The target is poly(3-hydroxybutyrate) depolymerase, possibly just one domain of it.

Target sequence: MSNIDIHAYHKLSHEEALNAADELSVDLADKFGINYGWEDEVIHFERPGVNGQIEVKDSELRIKANLGFMLMMLKQPIEQEIVRYLREHFGCEFEQV

Starting nanobody, numbered sequentially along the chain: QVQLQESGGGLVQAGGSLRLSCAASGSARKLHSVDWDRQAPGKQRELVATIFPGFFDLYADSVKGRFTISRDNAKNTVYLQMNSLKPEDTAVYYCNAIVRISRGRYEWYWGQGTQVTVSS

Structure prediction before any mutation:
């Protein structure tokens, strides 16, 4: 089973970071047909074969997702879109592991 | 209730072509993204091709260069053009689609399947 775990580091205010998470969620929903909703300061998102969350922290957004076997082709496109969107629109930096 | 209707399956000789169609019925809602899966007897279901709205297409390695996925938004229909067919392509082909219900709300629907049989 595939696994996405991205740490997006930011220098945004807390309010701006919440907005960044919401705007990322809208982008993913529009491109991949993913439902999402807030619970406290965590976004939960899902579609058949994909579920995950975005946790909004003081200096990072942490995006975690699990993909079902049949949707392994989506892992890289989803990861690339998360990184592209957050880097381009919010100036986030990413840790090389 | 939205239902997906596959069509275009059948019997064809190796090297031949078929075009599968996947159309939504029971609603005028636009298909957001569509997957084509297939399942051969005794084998696991596998993803064959995916089309996303205004984004890109994905293909399984086993069909790259032979299959092309496309959509006609006016007919709310997605097609799978299958060329250079091989006996190994014999399977029931399913379309699965995401439909946008409203902003931020999507639902996933499965088709009933259409049989493709490729004879040698």
């Amino acid at each position: 089973m595939s696994n996405i775990d991205i740490h997006a580091y930011h220098k945004l205010s807390h309010e701006e970071a919440l907005n960044a998470a919401d705007e990322l969620s809208v982008d993913l929903a529009d491109k991949f047909g993913i439902n999402y909703g807030w619970e406290d300061e965590v976004i939960h998102f899902e579609r058949p074969g994909v579920n995950g969350q975005i946790e909004v922290k003081d200096s990072e957004l942490r995006i975690k997702a699990n993909l079902g076997f049949m949707l392994m082709m989506l892992k890289q496109p989803i990861e690339q879109e998360i990184v592209r969107y957050l880097r381009e629109h919010f100036g986030c930096e990413f840790e090389q592991v | 209730q939205v239902q997906l209707q596959e069509s275009g399956g059948g019997l064809v000789q190796a090297g031949g072509s078929l075009r599968l169609s996947c159309a939504a019925s029971g609603s005028a809602r636009k298909l957001h993204s569509v997957d084509w899966d297939r399942q051969a007897p005794g084998k696991q279901r596998e993803l064959v091709a995916t089309i996303f709205p205004g984004f890109f297409d994905l293909y399984a390695d086993s069909v790259k260069g032979r299959f092309t996925i496309s959509r006609d938004n006016a007919k709310n229909t997605v097609y799978l053009q299958m060329n250079s067919l091989k006996p190994e392509d014999t399977a029931v082909y399913y379309c699965n689609a995401i439909v946008r219900i409203s902003r931020g709300r999507y639902e996933w629907y499965w088709g009933q399947g259409t049989q493709v049989t490729v004879s040698s």

All structures here are computed, and the effect of each change is inferred from a predicted interface rather than measured.

The first candidate combines P53Y in CDR2 with R105Y and Y106L in CDR3. P53 grazes the target's D30 and K31, and R105 grazes its N35. Y106 does more: it rests on the target's A29 and G33 and hydrogen-bonds to A29, D30 and N35. This candidate is predicted to bind less avidly than the starting design, which remains the reference. No reliable pose emerges. Losing the tyrosine's contacts is a plausible cause, though the three changes can't be separated.

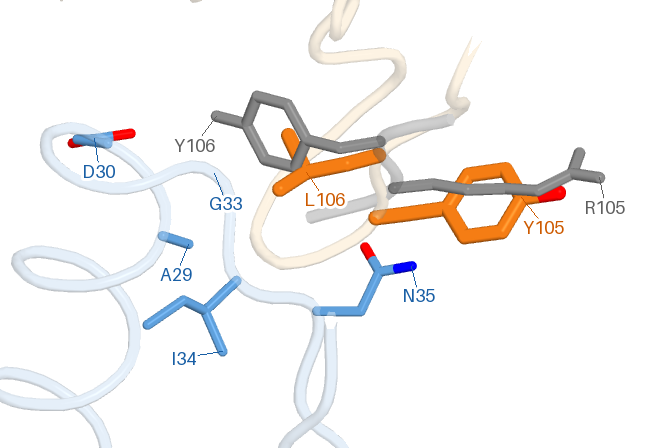
Y106L and R105Y near target A29, D30, G33 and N35, with old side chains gray, new ones orange and target residues blue. Each close-up shows one of several predicted models, with close polar atoms joined by dashes; the description keeps to bonds found in a majority of the models.

Next come S33Y, F55Y, L58A and Y106E. The binder's S33 has no steady contact, F55 lies against target K31 and F32, L58 meets target M73 and P77, and Y106 sits by target D30. Predicted affinity is lower than the reference's, and the pose is uncertain. Glutamate may be repelled by D30, while alanine offers the hydrophobic M73 less surface than leucine does.

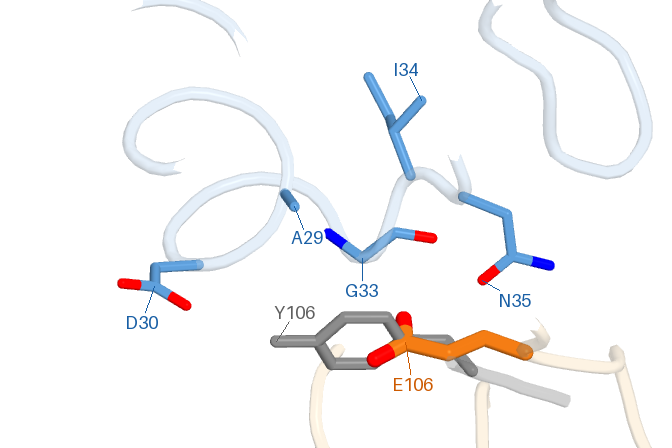
Y106E, laid onto the earlier pose, near target A29, D30 and N35.

Another candidate pairs Y106L with H32N and G104Y. In CDR1, H32 hydrogen-bonds to the backbone of target D30, while G104 only brushes target N35 and Y36. The model reports a likely looser binder, with no settled placement. Y106 is again missing, although a bulky ring in place of a flexible glycine could also strain the loop.

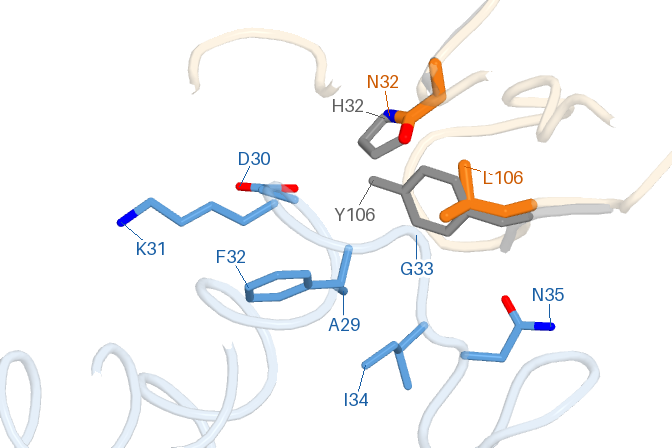
Y106L and H32N, laid onto the earlier pose, near target A29 through N35.

Now take F55G, I98F, Y106R and W108R. Besides the contacts of F55 and Y106, these affect I98, which sits on target G33, and W108, which sits on target P48. Judged against the reference, the predicted hold is looser, and there is no trustworthy pose to inspect. Removing three aromatic side chains at once probably costs too much packing.

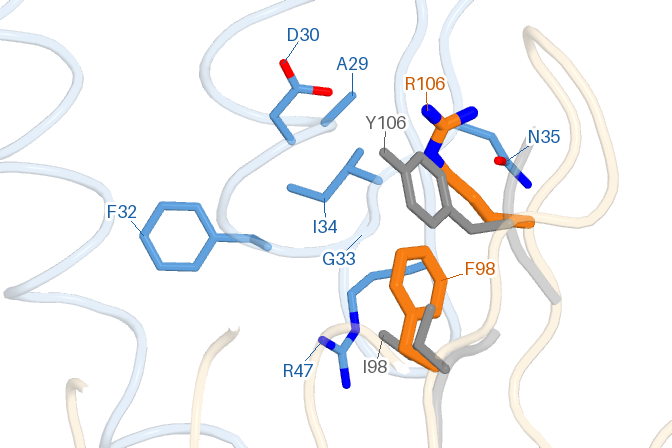
Y106R and I98F, laid onto the earlier pose, near target D30, G33 and N35.

The following set is F52L, F55Y, Y106A and W108I. F52 nestles against the target's F32 and L74, and the other three touch its K31, A29 and P48, among others. In this model, the changes appear to leave the binder worse at binding, without a dependable pose. Smaller side chains at 52, 106 and 108 may leave gaps where rings once lay.

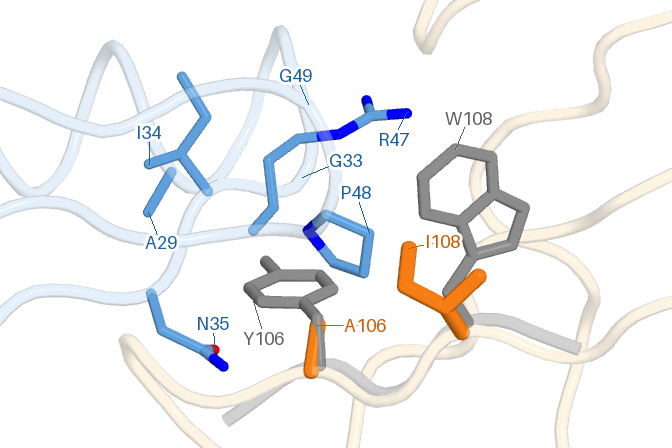
Y106A and W108I near target A29, G33, N35 and P48.

H32L is tried alone, replacing the histidine that bonds to target D30's backbone. It is predicted to bind more avidly and becomes the reference. Leucine only skims target A29 and D30, but the pose shifts. The binder's S33 now hydrogen-bonds to target R47, P53 meets K31 and Y106 meets Y36, while framework residues D37, R45 and L47 lose their contacts with target M70 and M73. The gain seems to come from reseating the binder, since leucine itself touches so little.

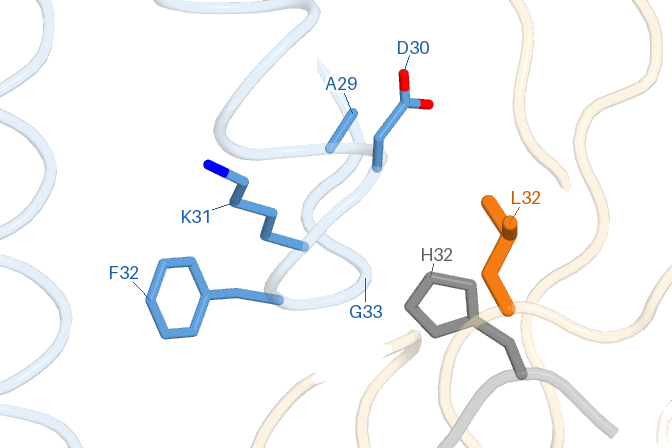
H32L beside target A29, D30 and K31.

On that background come L32E, L58S and R103A. L32 lies close to target D30, L58 touches target M73 and L74, and R103 forms a salt bridge with target D22 while leaning on V26. Computed affinity is far lower, and no convincing pose is found. Each change offers a possible reason: an acid near an acid, a polar group on a greasy patch, and a deleted salt bridge.

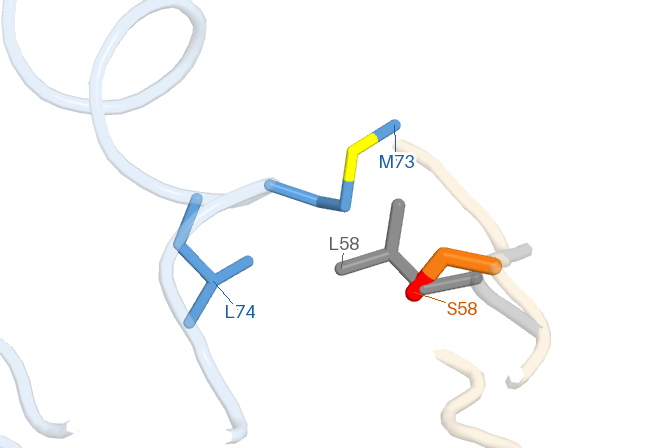
L58S, laid onto the earlier pose, by target M73 and L74.

The next candidate carries F52Y, R103Y and Y106D. F52 contacts target F32 and L74, R103 pairs with target D22, and Y106 touches target A29, N35 and Y36 and bonds to D30. The prediction is a much looser binder with an unresolved pose. Aspartate would put negative charge beside D30, and the added hydroxyl at 52 may suit its nonpolar neighbours poorly.

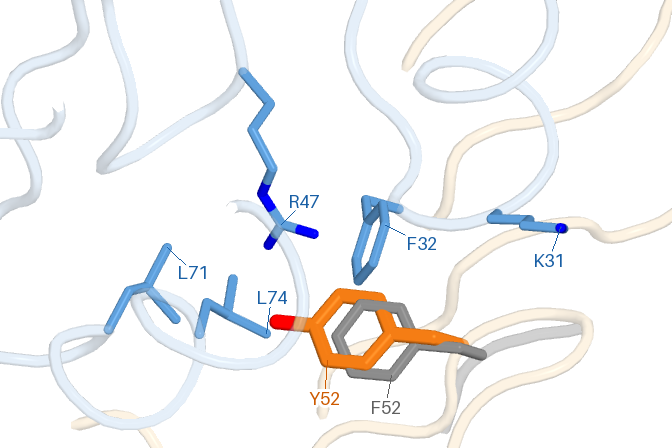
F52Y, laid onto the earlier pose, near target F32 and L74.

Then there are K30I, S33A, R100Q and Y106R. The binder's K30 has no steady partner, S33 bonds to target R47, and both R100 and Y106 engage target D30, the arginine through a salt bridge. The modelled hold is far looser than the reference's, with no reliable placement. A positive charge at 106 apparently can't make up for losing the ring and those polar contacts together.

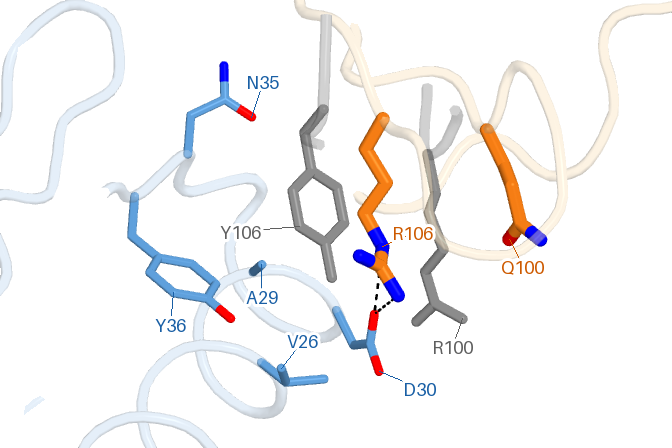
Y106R and R100Q near target V26, A29, D30 and Y36.

L32I, F52W and F55Y are all fairly conservative. L32 skims target A29 and D30, and both phenylalanines lean on target F32. In this model, the trio leaves the binder much worse at binding, and the pose is uncertain. Y106 is intact here, so other positions matter too. Perhaps the larger rings crowd F32, or isoleucine's branching alters CDR1.

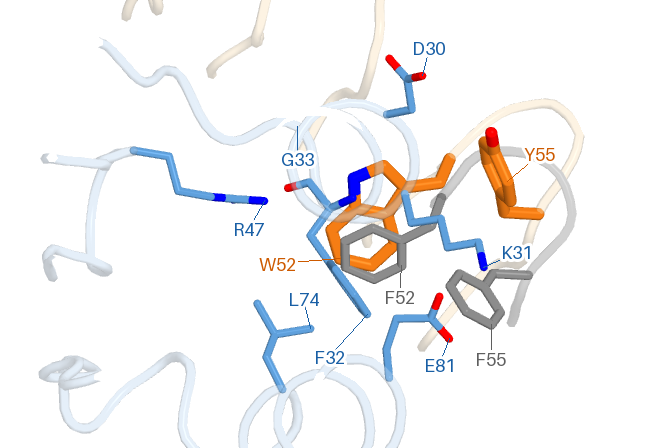
F52W and F55Y near target K31, F32 and L74.

Next are F56L, R103Y and G104H. F56 rests on target P77, R103 contacts target D22 and V26, and G104 grazes target Y36. This candidate is predicted to bind more avidly, so all three changes carry forward. L56 has no steady contact, but Y103 lies over target E23 and V26 and hydrogen-bonds to E23, while H104 bonds to D22. The binder's S33 trades target R47 for the backbone of G33. Two hydrogen bonds to this acidic helix, plus ring packing, plausibly outweigh the lost salt bridge. R103Y's earlier showing may therefore reflect the changes that accompanied it.

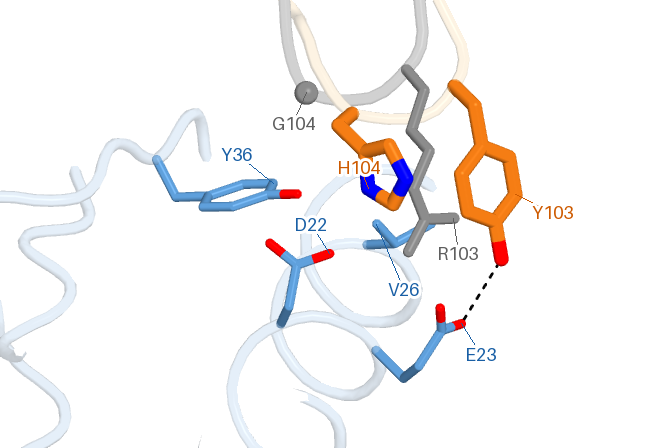
R103Y and G104H by target D22, E23, V26 and Y36.

Y106I is tested by itself. At this point the tyrosine covers target A29, D30 and Y36, bonds to D30, and makes a backbone hydrogen bond with N35. Predicted affinity is far lower. Isoleucine sits instead on target G33, I34 and N35, and the hydrogen bonds from the binder's S33 and Y103 disappear too. A short, branched side chain seems unable to keep the loop seated.

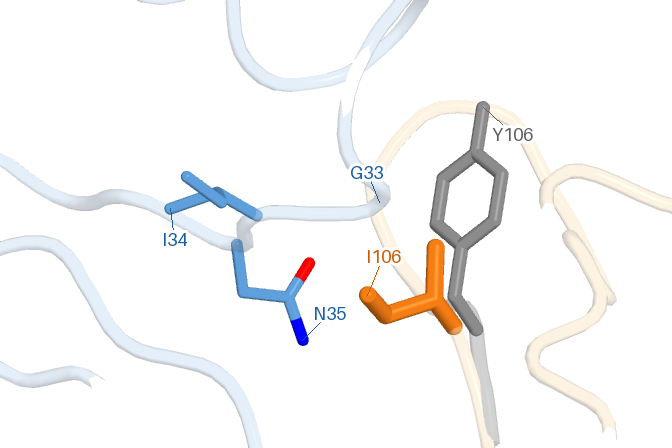
Y106I near target G33, I34 and N35, with the old binder laid onto the new pose.

Y106F removes only the hydroxyl from that same tyrosine, the group able to bond to target D30's side chain. The model reports a likely tighter binder, which becomes the reference. F106 lies on target V26, A29 and D30 and keeps the backbone bond to N35, although Y103 loses touch with V26. Taken with Y106I, this suggests that the flat ring matters and the hydroxyl is dispensable.

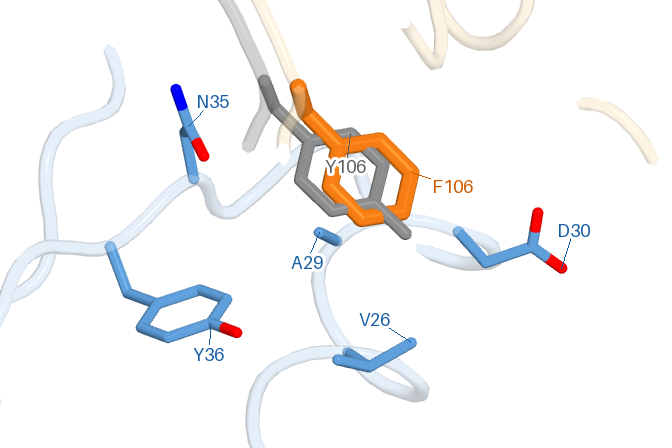
Y106F among target V26, A29, D30, N35 and Y36.

Now consider P53K, L58V, I98F and I101L. P53 grazes target D30 and K31, L58 touches target L74, I98 rests on target G33 and N35, and I101 has no steady contact. The predicted hold is firmer, and all four are kept. K53 forms a salt bridge with target D30, F98 extends its packing to A29, and V58 meets M73. L101 still has no partner, while framework A60 gains target M70. Charge pairing and broader packing are reasonable explanations, but neither is isolated.

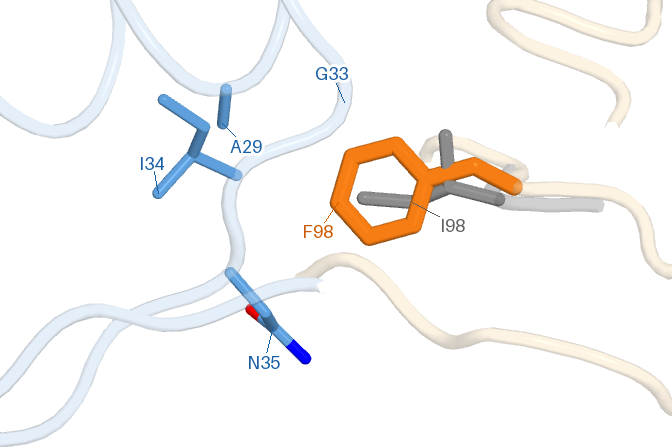
I98F against target A29, G33, I34 and N35.

The following candidate has K53H, F106M and E107Q. K53 pairs with target D30, F106 covers target V26 and A29, and E107 brushes target N35. In this model, the binder ends up much worse at binding. H53 manages a hydrogen bond to D30 but no salt bridge, M106 keeps A29 but loses V26, and Q107 changes little. The binder's S33 and W108 also lose their bonds to target G33's backbone. Giving up the charge and the ring together probably explains the drop.

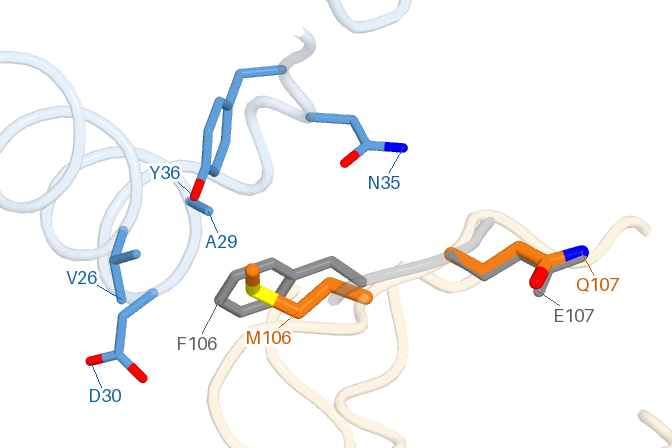
F106M and E107Q near target V26, A29, N35 and Y36.

Next come R29F, K30S and W108R. The binder's R29 and K30 have no steady contacts, while W108 bonds to target G33's backbone and touches G33, R47 and P48. This candidate is predicted to bind more avidly and becomes the reference. F29 and S30 remain without partners. R108 keeps the G33 bond and P48 contact but brings positive charge near target R47. F106 gains target Y36 and loses its backbone bond to N35. These contacts don't clearly explain the improvement.

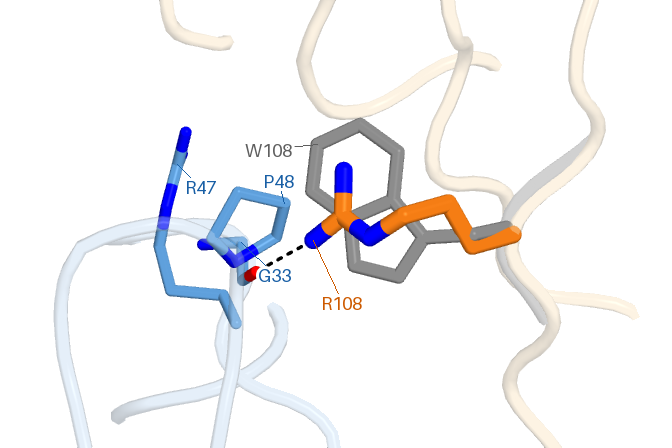
W108R beside target G33, R47 and P48.

That candidate is the best overall, with a confidently modelled interface and far better predicted binding than the start: QVQLQESGGGLVQAGGSLRLSCAASGSAFSLLSVDWDRQAPGKQRELVATIFKGFLDVYADSVKGRFTISRDNAKNTVYLQMNSLKPEDTAVYYCNAFVRLSYHRFERYWGQGTQVTVSS

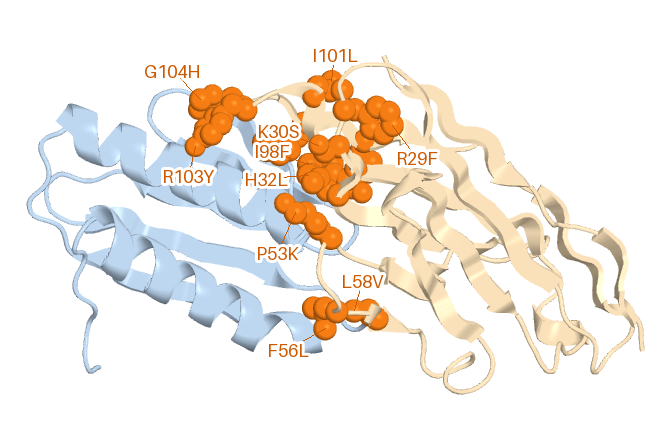
The final complex, with the target pale blue, the binder pale orange and side chains that differ from the start as orange spheres.

For this target, the predictions favor an aromatic ring at binder position 106, preferably phenylalanine, over target V26, A29 and Y36. They also favor leucine at 32. Those two choices have support from single changes, while the rest come from combinations and final contacts.

The target's acidic helix appears to suit positive charges and hydrogen-bond donors: the binder's K53 and R100 pair with D30, Y103 bonds to E23, and H104 bonds to D22. Binder D35 supplies the opposite charge for target R47. Hydrophobic packing comes from F98 on target A29 and G33 through N35, F52 on target F32 and L74, and L47, V58 and A60 on the patch around target M70, L71 and M73. Binder R108 and W110 cover target P48.

The predictions argue against non-aromatic residues at 106 and, less firmly, against acids near target D30, replacing F52 or F55, or cutting position 58 down to alanine or serine.